The target is an addiction module antidote protein of the HigA family, from Verrucomicrobiae.

Target sequence: MNLKTNPAAGLIHDELEARGIAASRAAEGMHIPRSRLSDIFGGRKGVSVDTALRIERYLGISASLLMRLQADFDLSKATREKGAELKRTIKPLTV

Starting binder sequence: HREEILEMVEDIRENLEIFVDTLELAGGELEDKIDRLEEAVEETGEPEDIEAGIDAVKNQIDIMARLVKIFKKQLEVNLEEVREVANQ

Here is the predicted structure of the unmutated complex.
């Protein structure tokens, strides 16, 4: 699994762009800090459940879809960053 | 390089499985929105309710198109990486 960028962030960004909505205006409409959207689009933060619900209300992108995409990305990233260390330090149960 | 390329191809397979599963989920949501449009017609028939249902269906189709675009872009990056390794 090798997702290079967060598809949940990409979906939100591209939807706002297609509708011509500035990120600052979207943040105001969703009642979240501007830095939260900036951090999501910049790859510094993932999409939380609370943010996914606000995006669903504001843009109509289902929170379930966003959280599934976010989970896939988190797993992909963690496997790349921690996978070898976890394999070395945690042994599979042998029964 | 064969072993490295085979691992990259397996990563691509897994990404495609995610893509297909995601589209299936989004397709189910499209069906639900079509059901809501049908209900708006049958139960109220009000132009505003019908228009809202139409907009919801169109928005879901647009979301699905963006999913395709996002995964296509990631697949293209992954395939270019395979090409680069294969040409070393």
């Amino acid at each position: 699994m090798n997702l290079k960028t967060n598809p949940a962030a990409g979906l939100i960004h591209d939807e706002l762009e297609a509708r011509g909505i500035a990120a600052s205006r979207a943040a105001e409409g969703m009642h979240i800090p501007r830095s939260r959207l900036s951090d999501i689009f910049g790859g510094r933060k993932g999409v939380s459940v609370d943010t996914a619900l606000r995006i669903e209300r504001y843009l109509g992108i289902s929170a379930s879809l966003l959280m599934r995409l976010q989970a896939d990305f988190d797993l992909s990233k963690a496997t790349r960053e921690k996978g070898a260390e976890l394999k070395r330090t945690i042994k599979p149960l042998t029964v | 390089h064969r072993e490295e390329i085979l691992e990259m191809v397996e990563d691509i397979r897994e990404n495609l499985e995610i893509f297909v599963d995601t589209l299936e989920l989004a397709g189910g949501e499209l069906e639900d929105k079509i059901d809501r449009l049908e209900e708006a017609v049958e139960e109220t028939g009000e132009p505003e309710d019908i228009e809202a249902g139409i907009d919801a269906v169109k928005n879901q189709i647009d979301i699905m198109a963006r999913l395709v675009k996002i995964f296509k872009k990631q697949l293209e990056v992954n395939l270019e990486e395979v090409r680069e390794v294969a040409n070393q």

All structures and outcomes described here are a model's predictions, plausible but untested by experiment.

## Mutant 1: positions 29, 66 and 81

The binder receives glutamine in place of Glu29, tryptophan in place of Arg66 and asparagine in place of Glu81. Computed binding falls far below that of the template, the best design so far, which here is the starting sequence. In the template, Glu29 hydrogen-bonds to target Ser62, while Arg66 and Glu81 form salt bridges with target Glu15 and Lys4. The swaps remove all three charges, and the mutant cannot be placed reliably on the target.

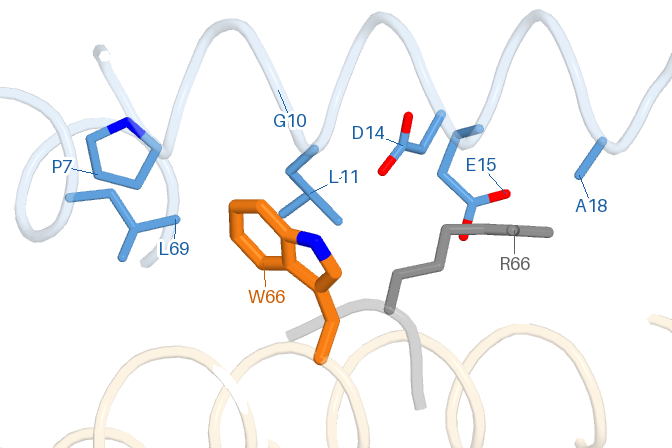
Tryptophan in place of Arg66 near target Leu11, Asp14 and Glu15, with the old side chain gray, the new one orange and the target blue. Only one of the repeated predictions is pictured each time, with dashes for its possible hydrogen bonds; the text counts only contacts that most of the models share.

## Mutant 2: positions 25 and 67

With lysine in place of Leu25 and phenylalanine in place of Leu67, the binder ranks much worse. Both leucines lie against target Leu65, with Leu25 also reaching target Arg68 and Leu67 reaching target Leu69. No dependable complex emerges, perhaps because lysine brings positive charge near that arginine or because the ring crowds the patch.

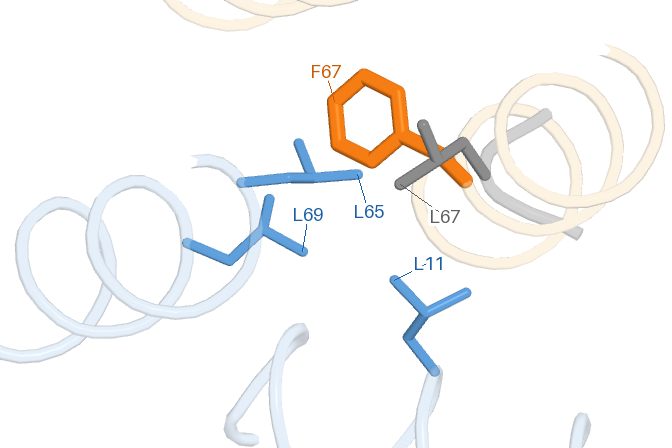
Phenylalanine in place of Leu67, with target Leu11, Leu65 and Leu69.

## Mutant 3: positions 74 and 78

Lysine in place of Gln74 and histidine in place of Asn78 are predicted to diminish binding sharply. Asn78 only grazes the target, but the amide of Gln74 hydrogen-bonds to target Thr5 and the backbone of Lys4 and Thr5. Lysine can donate such bonds but cannot accept them, which may explain why the binding mode becomes uncertain.

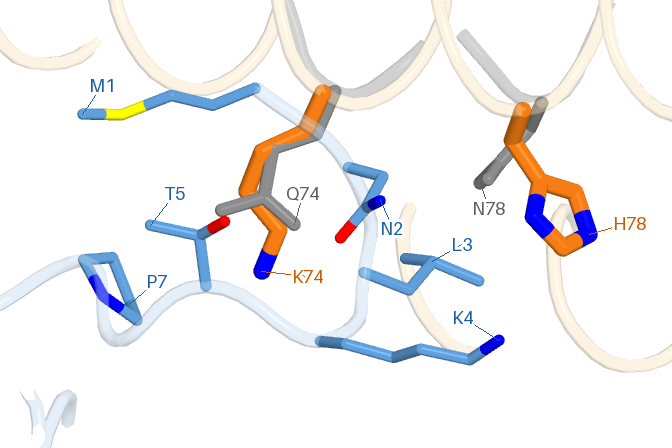
Lysine in place of Gln74 and histidine in place of Asn78, beside target Asn2, Lys4 and Thr5.

## Mutant 4: positions 33 and 81

Isoleucine goes in place of Lys33 and glutamine in place of Glu81. Predicted affinity is lower. Position 33 loses only a faint contact with target Gly60. Neutral Gln81, however, gives up the salt bridge to target Lys4, and the binder's Gln74 loses its bond to that lysine's backbone. A looser hold on the target's N-terminal loop is the likely cost.

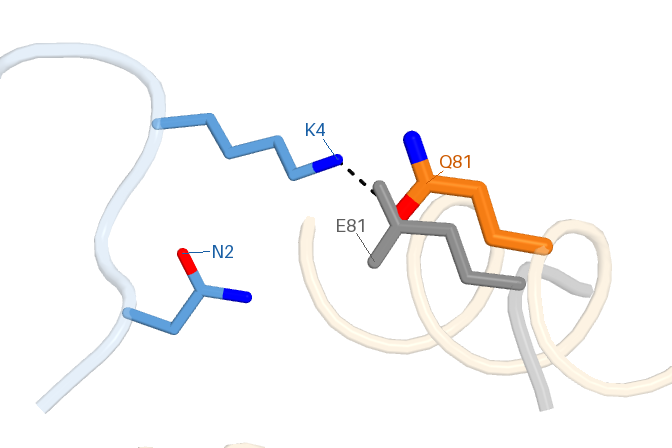
Glutamine in place of Glu81, with target Asn2 and Lys4.

## Mutant 5: positions 66 and 70

A mutant with asparagine in place of Arg66 and tyrosine in place of Ile70 scores below the template. Asn66 keeps only a neutral hydrogen bond to target Glu15. Ile70 nestles against target Pro7, Gly10 and Leu11, whereas the larger tyrosine keeps Pro7 and bonds to Thr5. The binder's Gln74 loses its bonds to this loop, so the new polar contact seems to displace useful old ones.

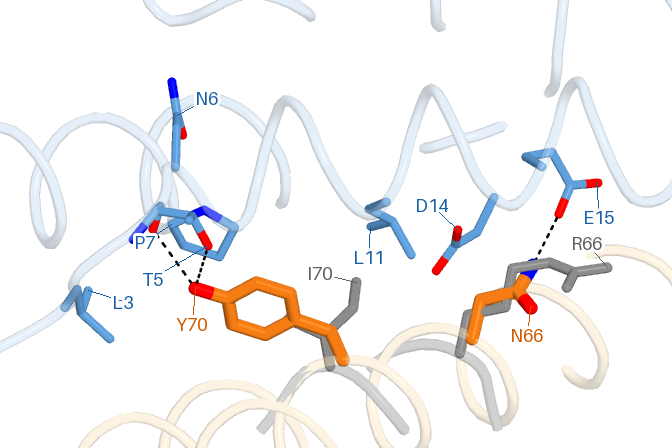
Tyrosine in place of Ile70 and asparagine in place of Arg66, near target Thr5, Pro7, Leu11 and Glu15.

## Mutant 6: positions 29 and 69

Given lysine in place of Glu29 and glutamine in place of Lys69, the binder ranks worse. Its position 69 has no lasting target contact in either form. Lys29 rests on target Ser62 but hydrogen-bonds to Ser64 instead, suggesting that an acid accepting a bond from Ser62 suits this spot better.

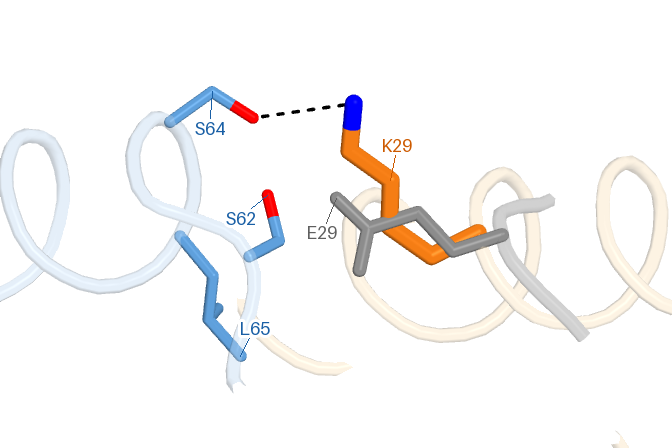
Lysine in place of Glu29, with target Ser62, Ser64 and Leu65.

## Mutant 7: positions 63 and 66

Proline in place of Ile63 and serine in place of Arg66 send computed binding steeply down. The model finds no convincing arrangement of the complex. Ile63 normally covers target Leu11 and Ile61, and proline probably distorts the binder's second helix as well as shrinking that contact. Serine cannot replace the arginine's salt bridge to target Glu15.

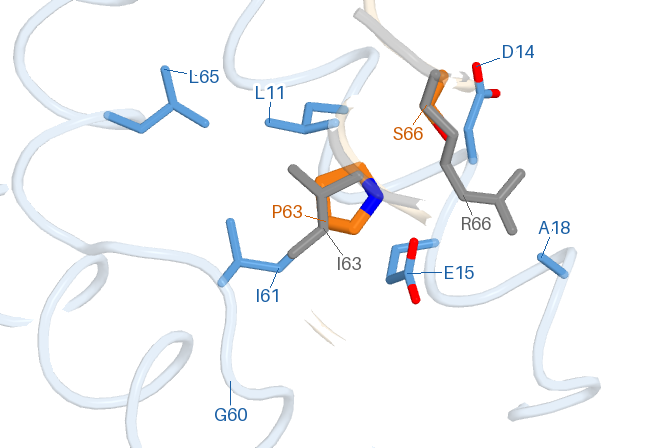
Proline in place of Ile63 and serine in place of Arg66, facing target Leu11, Glu15 and Ile61.

## Mutant 8: positions 15 and 25

Aspartate in place of Asn15 and isoleucine in place of Leu25, both in the first helix, are predicted to boost binding. Asp15 preserves the hydrogen bond to the backbone of target Asn2 and extends its contact to Met1 and Leu3. Ile25 keeps target Arg68 but leaves Leu65, and the binder's Leu67 loses packing too. The gain may therefore come from the N-terminal loop, though the swaps are not separated. This mutant becomes the template.

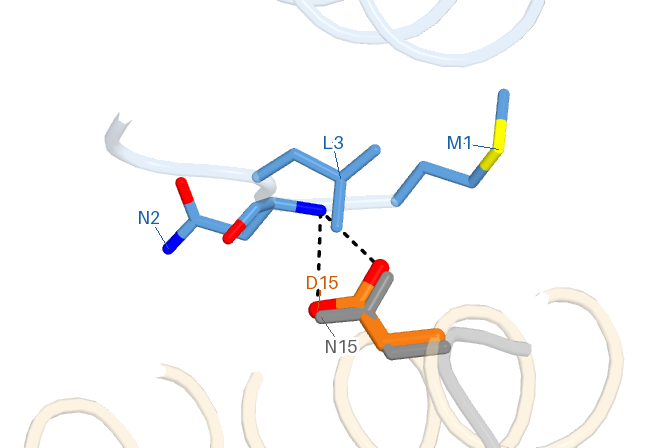
Aspartate in place of Asn15, with target Met1, Asn2 and Leu3.

## Mutant 9: positions 74 and 77

With isoleucine in place of Gln74 and aspartate in place of Val77, predicted affinity is lower. Ile74 touches target Leu3, but its hydrocarbon side chain cannot make glutamine's bonds to Lys4 and Thr5. Val77 leans on target Lys4, while Asp77 makes no stable contact despite its complementary charge. Either loss could matter.

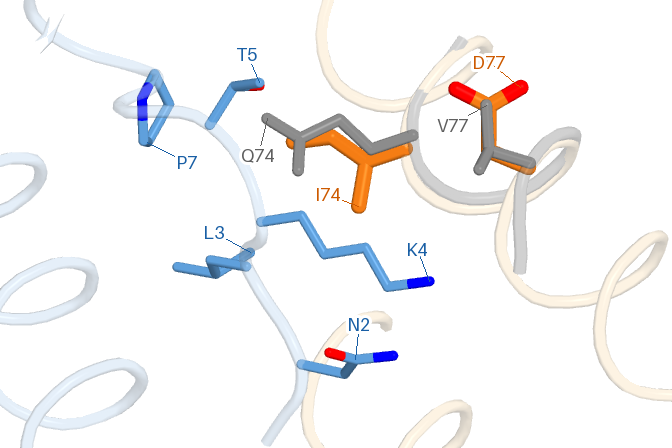
Isoleucine in place of Gln74 and aspartate in place of Val77, beside target Leu3, Lys4 and Thr5.

## Mutant 10: positions 22 and 29

Serine goes in place of Thr22 and aspartate in place of Glu29, and computed binding goes up. Ser22 only brushes target Leu69, on which threonine rests, and Asp29 retains the bond to target Ser62. Elsewhere, the binder's Ile25 gains target Leu65, its Lys33 bonds to the backbone of target Gly60, and its Asn59 bonds to target Glu15, although its Arg66 leaves target Leu11. The smaller side chains may let the helices settle more snugly. Both swaps enter the template.

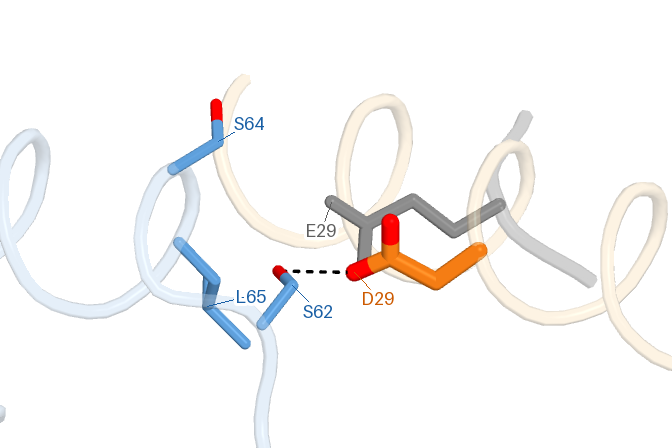
Aspartate in place of Glu29, with target Ser62, Ser64 and Leu65.

## Mutant 11: positions 63 and 81

The binder scores far below the template with methionine in place of Ile63 and arginine in place of Glu81. Met63 keeps target Leu11 but trades Ile61 for Leu65. Arg81 puts positive charge beside target Lys4, where there had been a salt bridge, and the binder's Gln74 and Asn78 lose bonds to the neighboring target backbone. Repulsion probably contributes to the large drop.

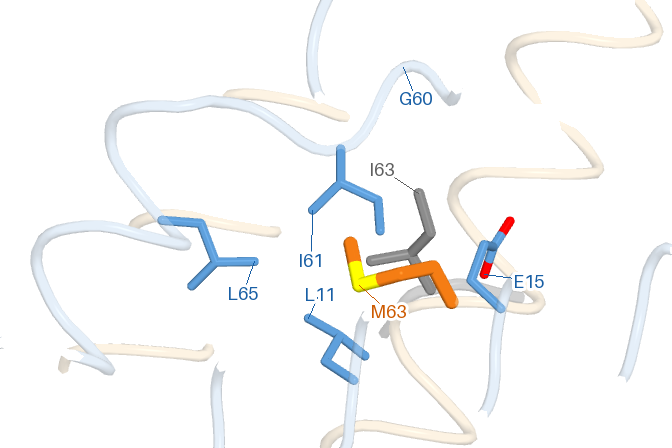
Methionine in place of Ile63, with target Leu11, Ile61 and Leu65.

## Mutant 12: positions 10 and 59

Glutamine in place of Glu10 and aspartate in place of Asn59 leave predicted affinity about the same. Binder position 10 stays out of regular contact. Asn59 hydrogen-bonds to target Glu15 and Arg19, while Asp59 merely skims Arg19. The contacts do not explain why this loss costs so little, and the template is unchanged.

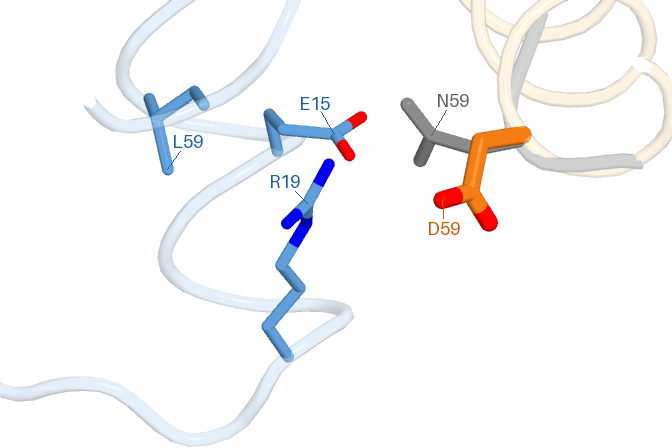
Aspartate in place of Asn59, with target Glu15, Arg19 and Leu59.

## Mutant 13: positions 59, 62 and 78

Aspartate in place of Asn59 returns, with glycine in place of Asp62 and glutamine in place of Asn78. The mutant ranks better and becomes the template. This time Asp59 forms a salt bridge with target Arg19, and the binder's Arg66 gains target Ala18, while Gln78 forfeits a bond to the backbone of target Asn2. Gly62 lightly touches target Glu15, and removing an acid there may ease the approach. Since Asp59 brought no gain in the previous mutant, its value seems to depend on context.

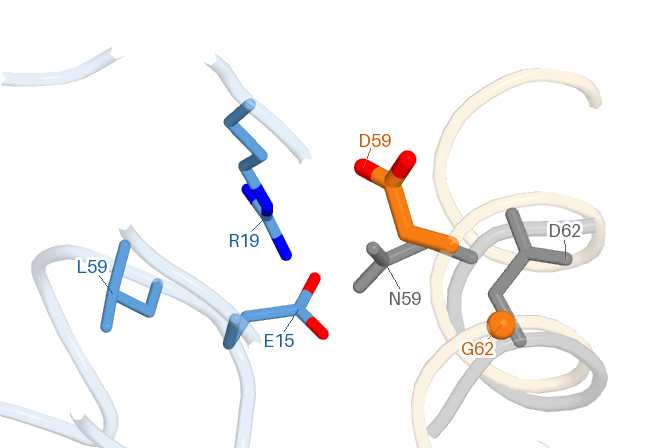
Aspartate in place of Asn59 and glycine in place of Asp62, near target Glu15 and Arg19.

## Mutant 14: positions 10, 22 and 53

Computed binding goes down with glutamine in place of Glu10, threonine in place of Ser22 and alanine in place of Gly53. Only Thr22 steadily contacts the target, at Leu69. Meanwhile the binder's Glu14 and Asp15 lose packing against the target's N-terminal loop. The added methyl group may shift the first helix, but the other swaps could also act indirectly.

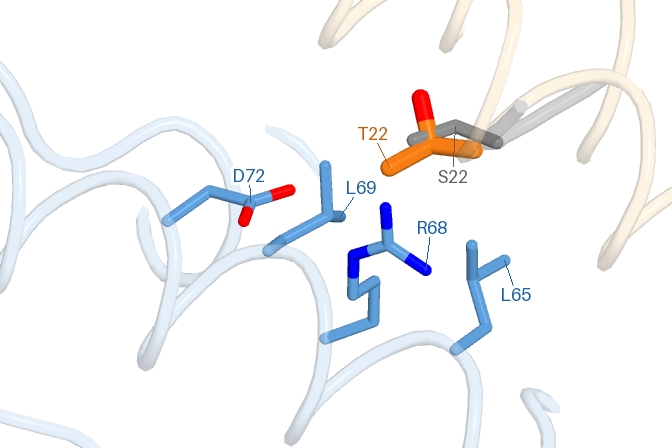
Threonine in place of Ser22, with target Leu65, Arg68 and Leu69.

## Mutant 15: positions 25 and 59

Leucine in place of Ile25 and histidine in place of Asp59 are predicted to diminish binding. Leu25 touches the same target residues, Leu65 and Arg68. His59 exchanges the salt bridge for hydrogen bonds to target Glu15, Arg19 and the Leu59 backbone. These apparently fail to compensate, as the binder's Asp21, Asp29 and Lys33 also lose their links to target Arg68, Ser62 and Gly60, respectively.

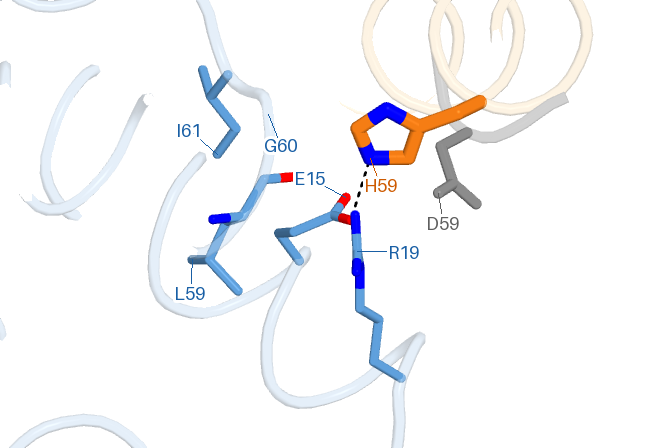
Histidine in place of Asp59, with target Glu15, Arg19, Leu59 and Gly60.

## Mutant 16: positions 25 and 74

Pairing leucine in place of Ile25 with isoleucine in place of Gln74 lowers predicted affinity. Leu25 additionally reaches target Ser64, but the salt bridge from binder Asp21 to target Arg68 disappears again, hinting that isoleucine's shape better accommodates it. Ile74 once more trades hydrogen bonds for contact with target Leu3.

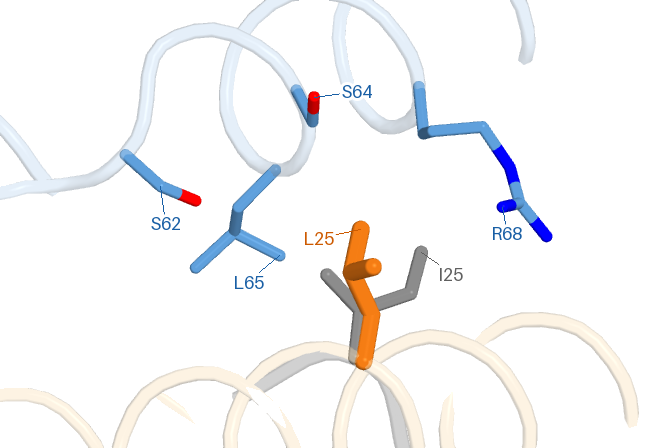
Leucine in place of Ile25, with target Ser64, Leu65 and Arg68.

## Mutant 17: positions 59 and 63

Carrying glutamate in place of Asp59 and methionine in place of Ile63, the binder ranks worse. Glu59 preserves the salt bridge to target Arg19. Met63 again abandons target Ile61 for Leu65, and the binder's Leu67 loses target Leu69. Poorer hydrophobic fit is thus the likelier cause.

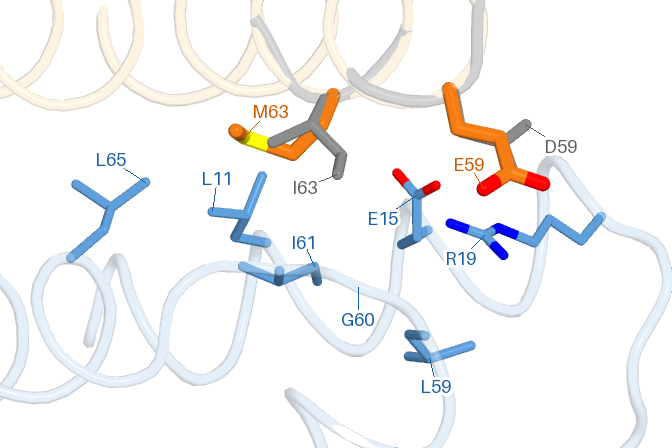
Glutamate in place of Asp59 and methionine in place of Ile63, near target Leu11, Arg19, Ile61 and Leu65.

## Mutant 18: positions 22, 58 and 65

Threonine in place of Ser22, isoleucine in place of Lys58 and proline in place of Ala65 score below the template. Thr22 regains target Leu69, and the other two positions make no persistent target contact. Proline may nevertheless bend the second helix, where the adjacent Arg66 loses target Ala18.

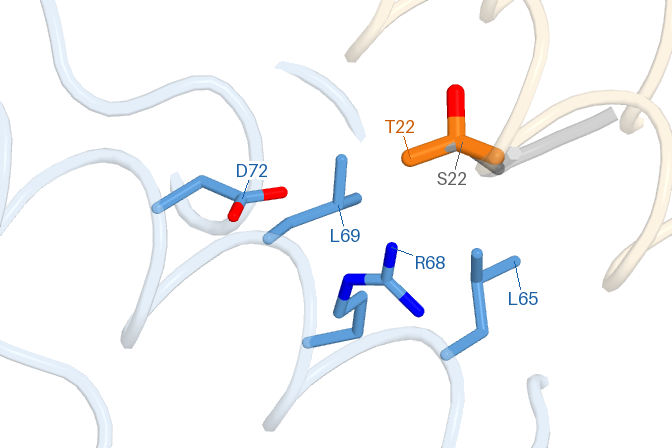
Threonine in place of Ser22, beside target Leu65, Leu69 and Asp72.

## What the target favors

Mutant 13 is the best design, ranking far better than the start with a confidently predicted interface. It carries Asp15, Ser22, Ile25, Asp29, Asp59, Gly62 and Gln78.

Final binder sequence: HREEILEMVEDIREDLEIFVDSLEIAGGDLEDKIDRLEEAVEETGEPEDIEAGIDAVKDQIGIMARLVKIFKKQLEVQLEEVREVANQ

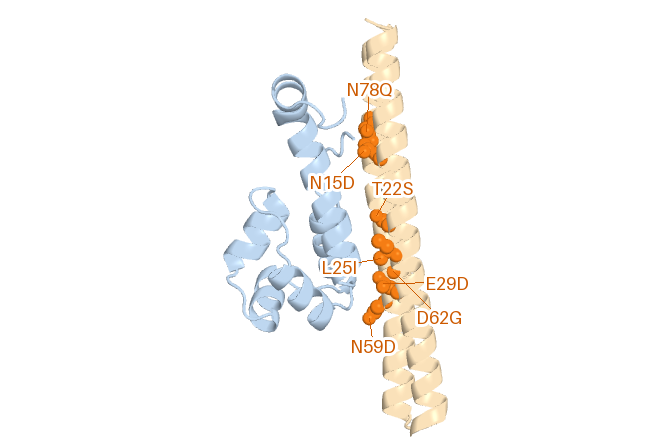
The final complex, with the target pale blue, the binder pale orange and side chains that differ from the start as orange spheres.

The predictions favor a hydrophobic center of moderate bulk. Binder Ile63 and Ile70 cover target Leu11, Leu67 and Phe71 meet target Leu69, and Ile25 lies on target Leu65 and Arg68. Binder Ile18 adds contact with target Met1 and Asp72, while a small serine appears preferable at binder position 22.

The target's N-terminal loop calls for hydrogen-bonding partners, supplied by binder Asp11, Glu14, Asp15 and Gln74. Around the center, the predictions favor binder acids at 21, 59 and 81, facing target Arg68, Arg19 and Lys4. They also favor a short acid at 29 for target Ser62, lysine at 33 for the target Gly60 backbone, and arginine at 66 for target Glu15.

Since swaps were always combined, the cautions are inferences. The predictions argue against positive charge at binder positions 25, 29 and 81, proline within the second helix, methionine at 63, larger rings at 67 or 70, and giving up Arg66 or the amide of Gln74.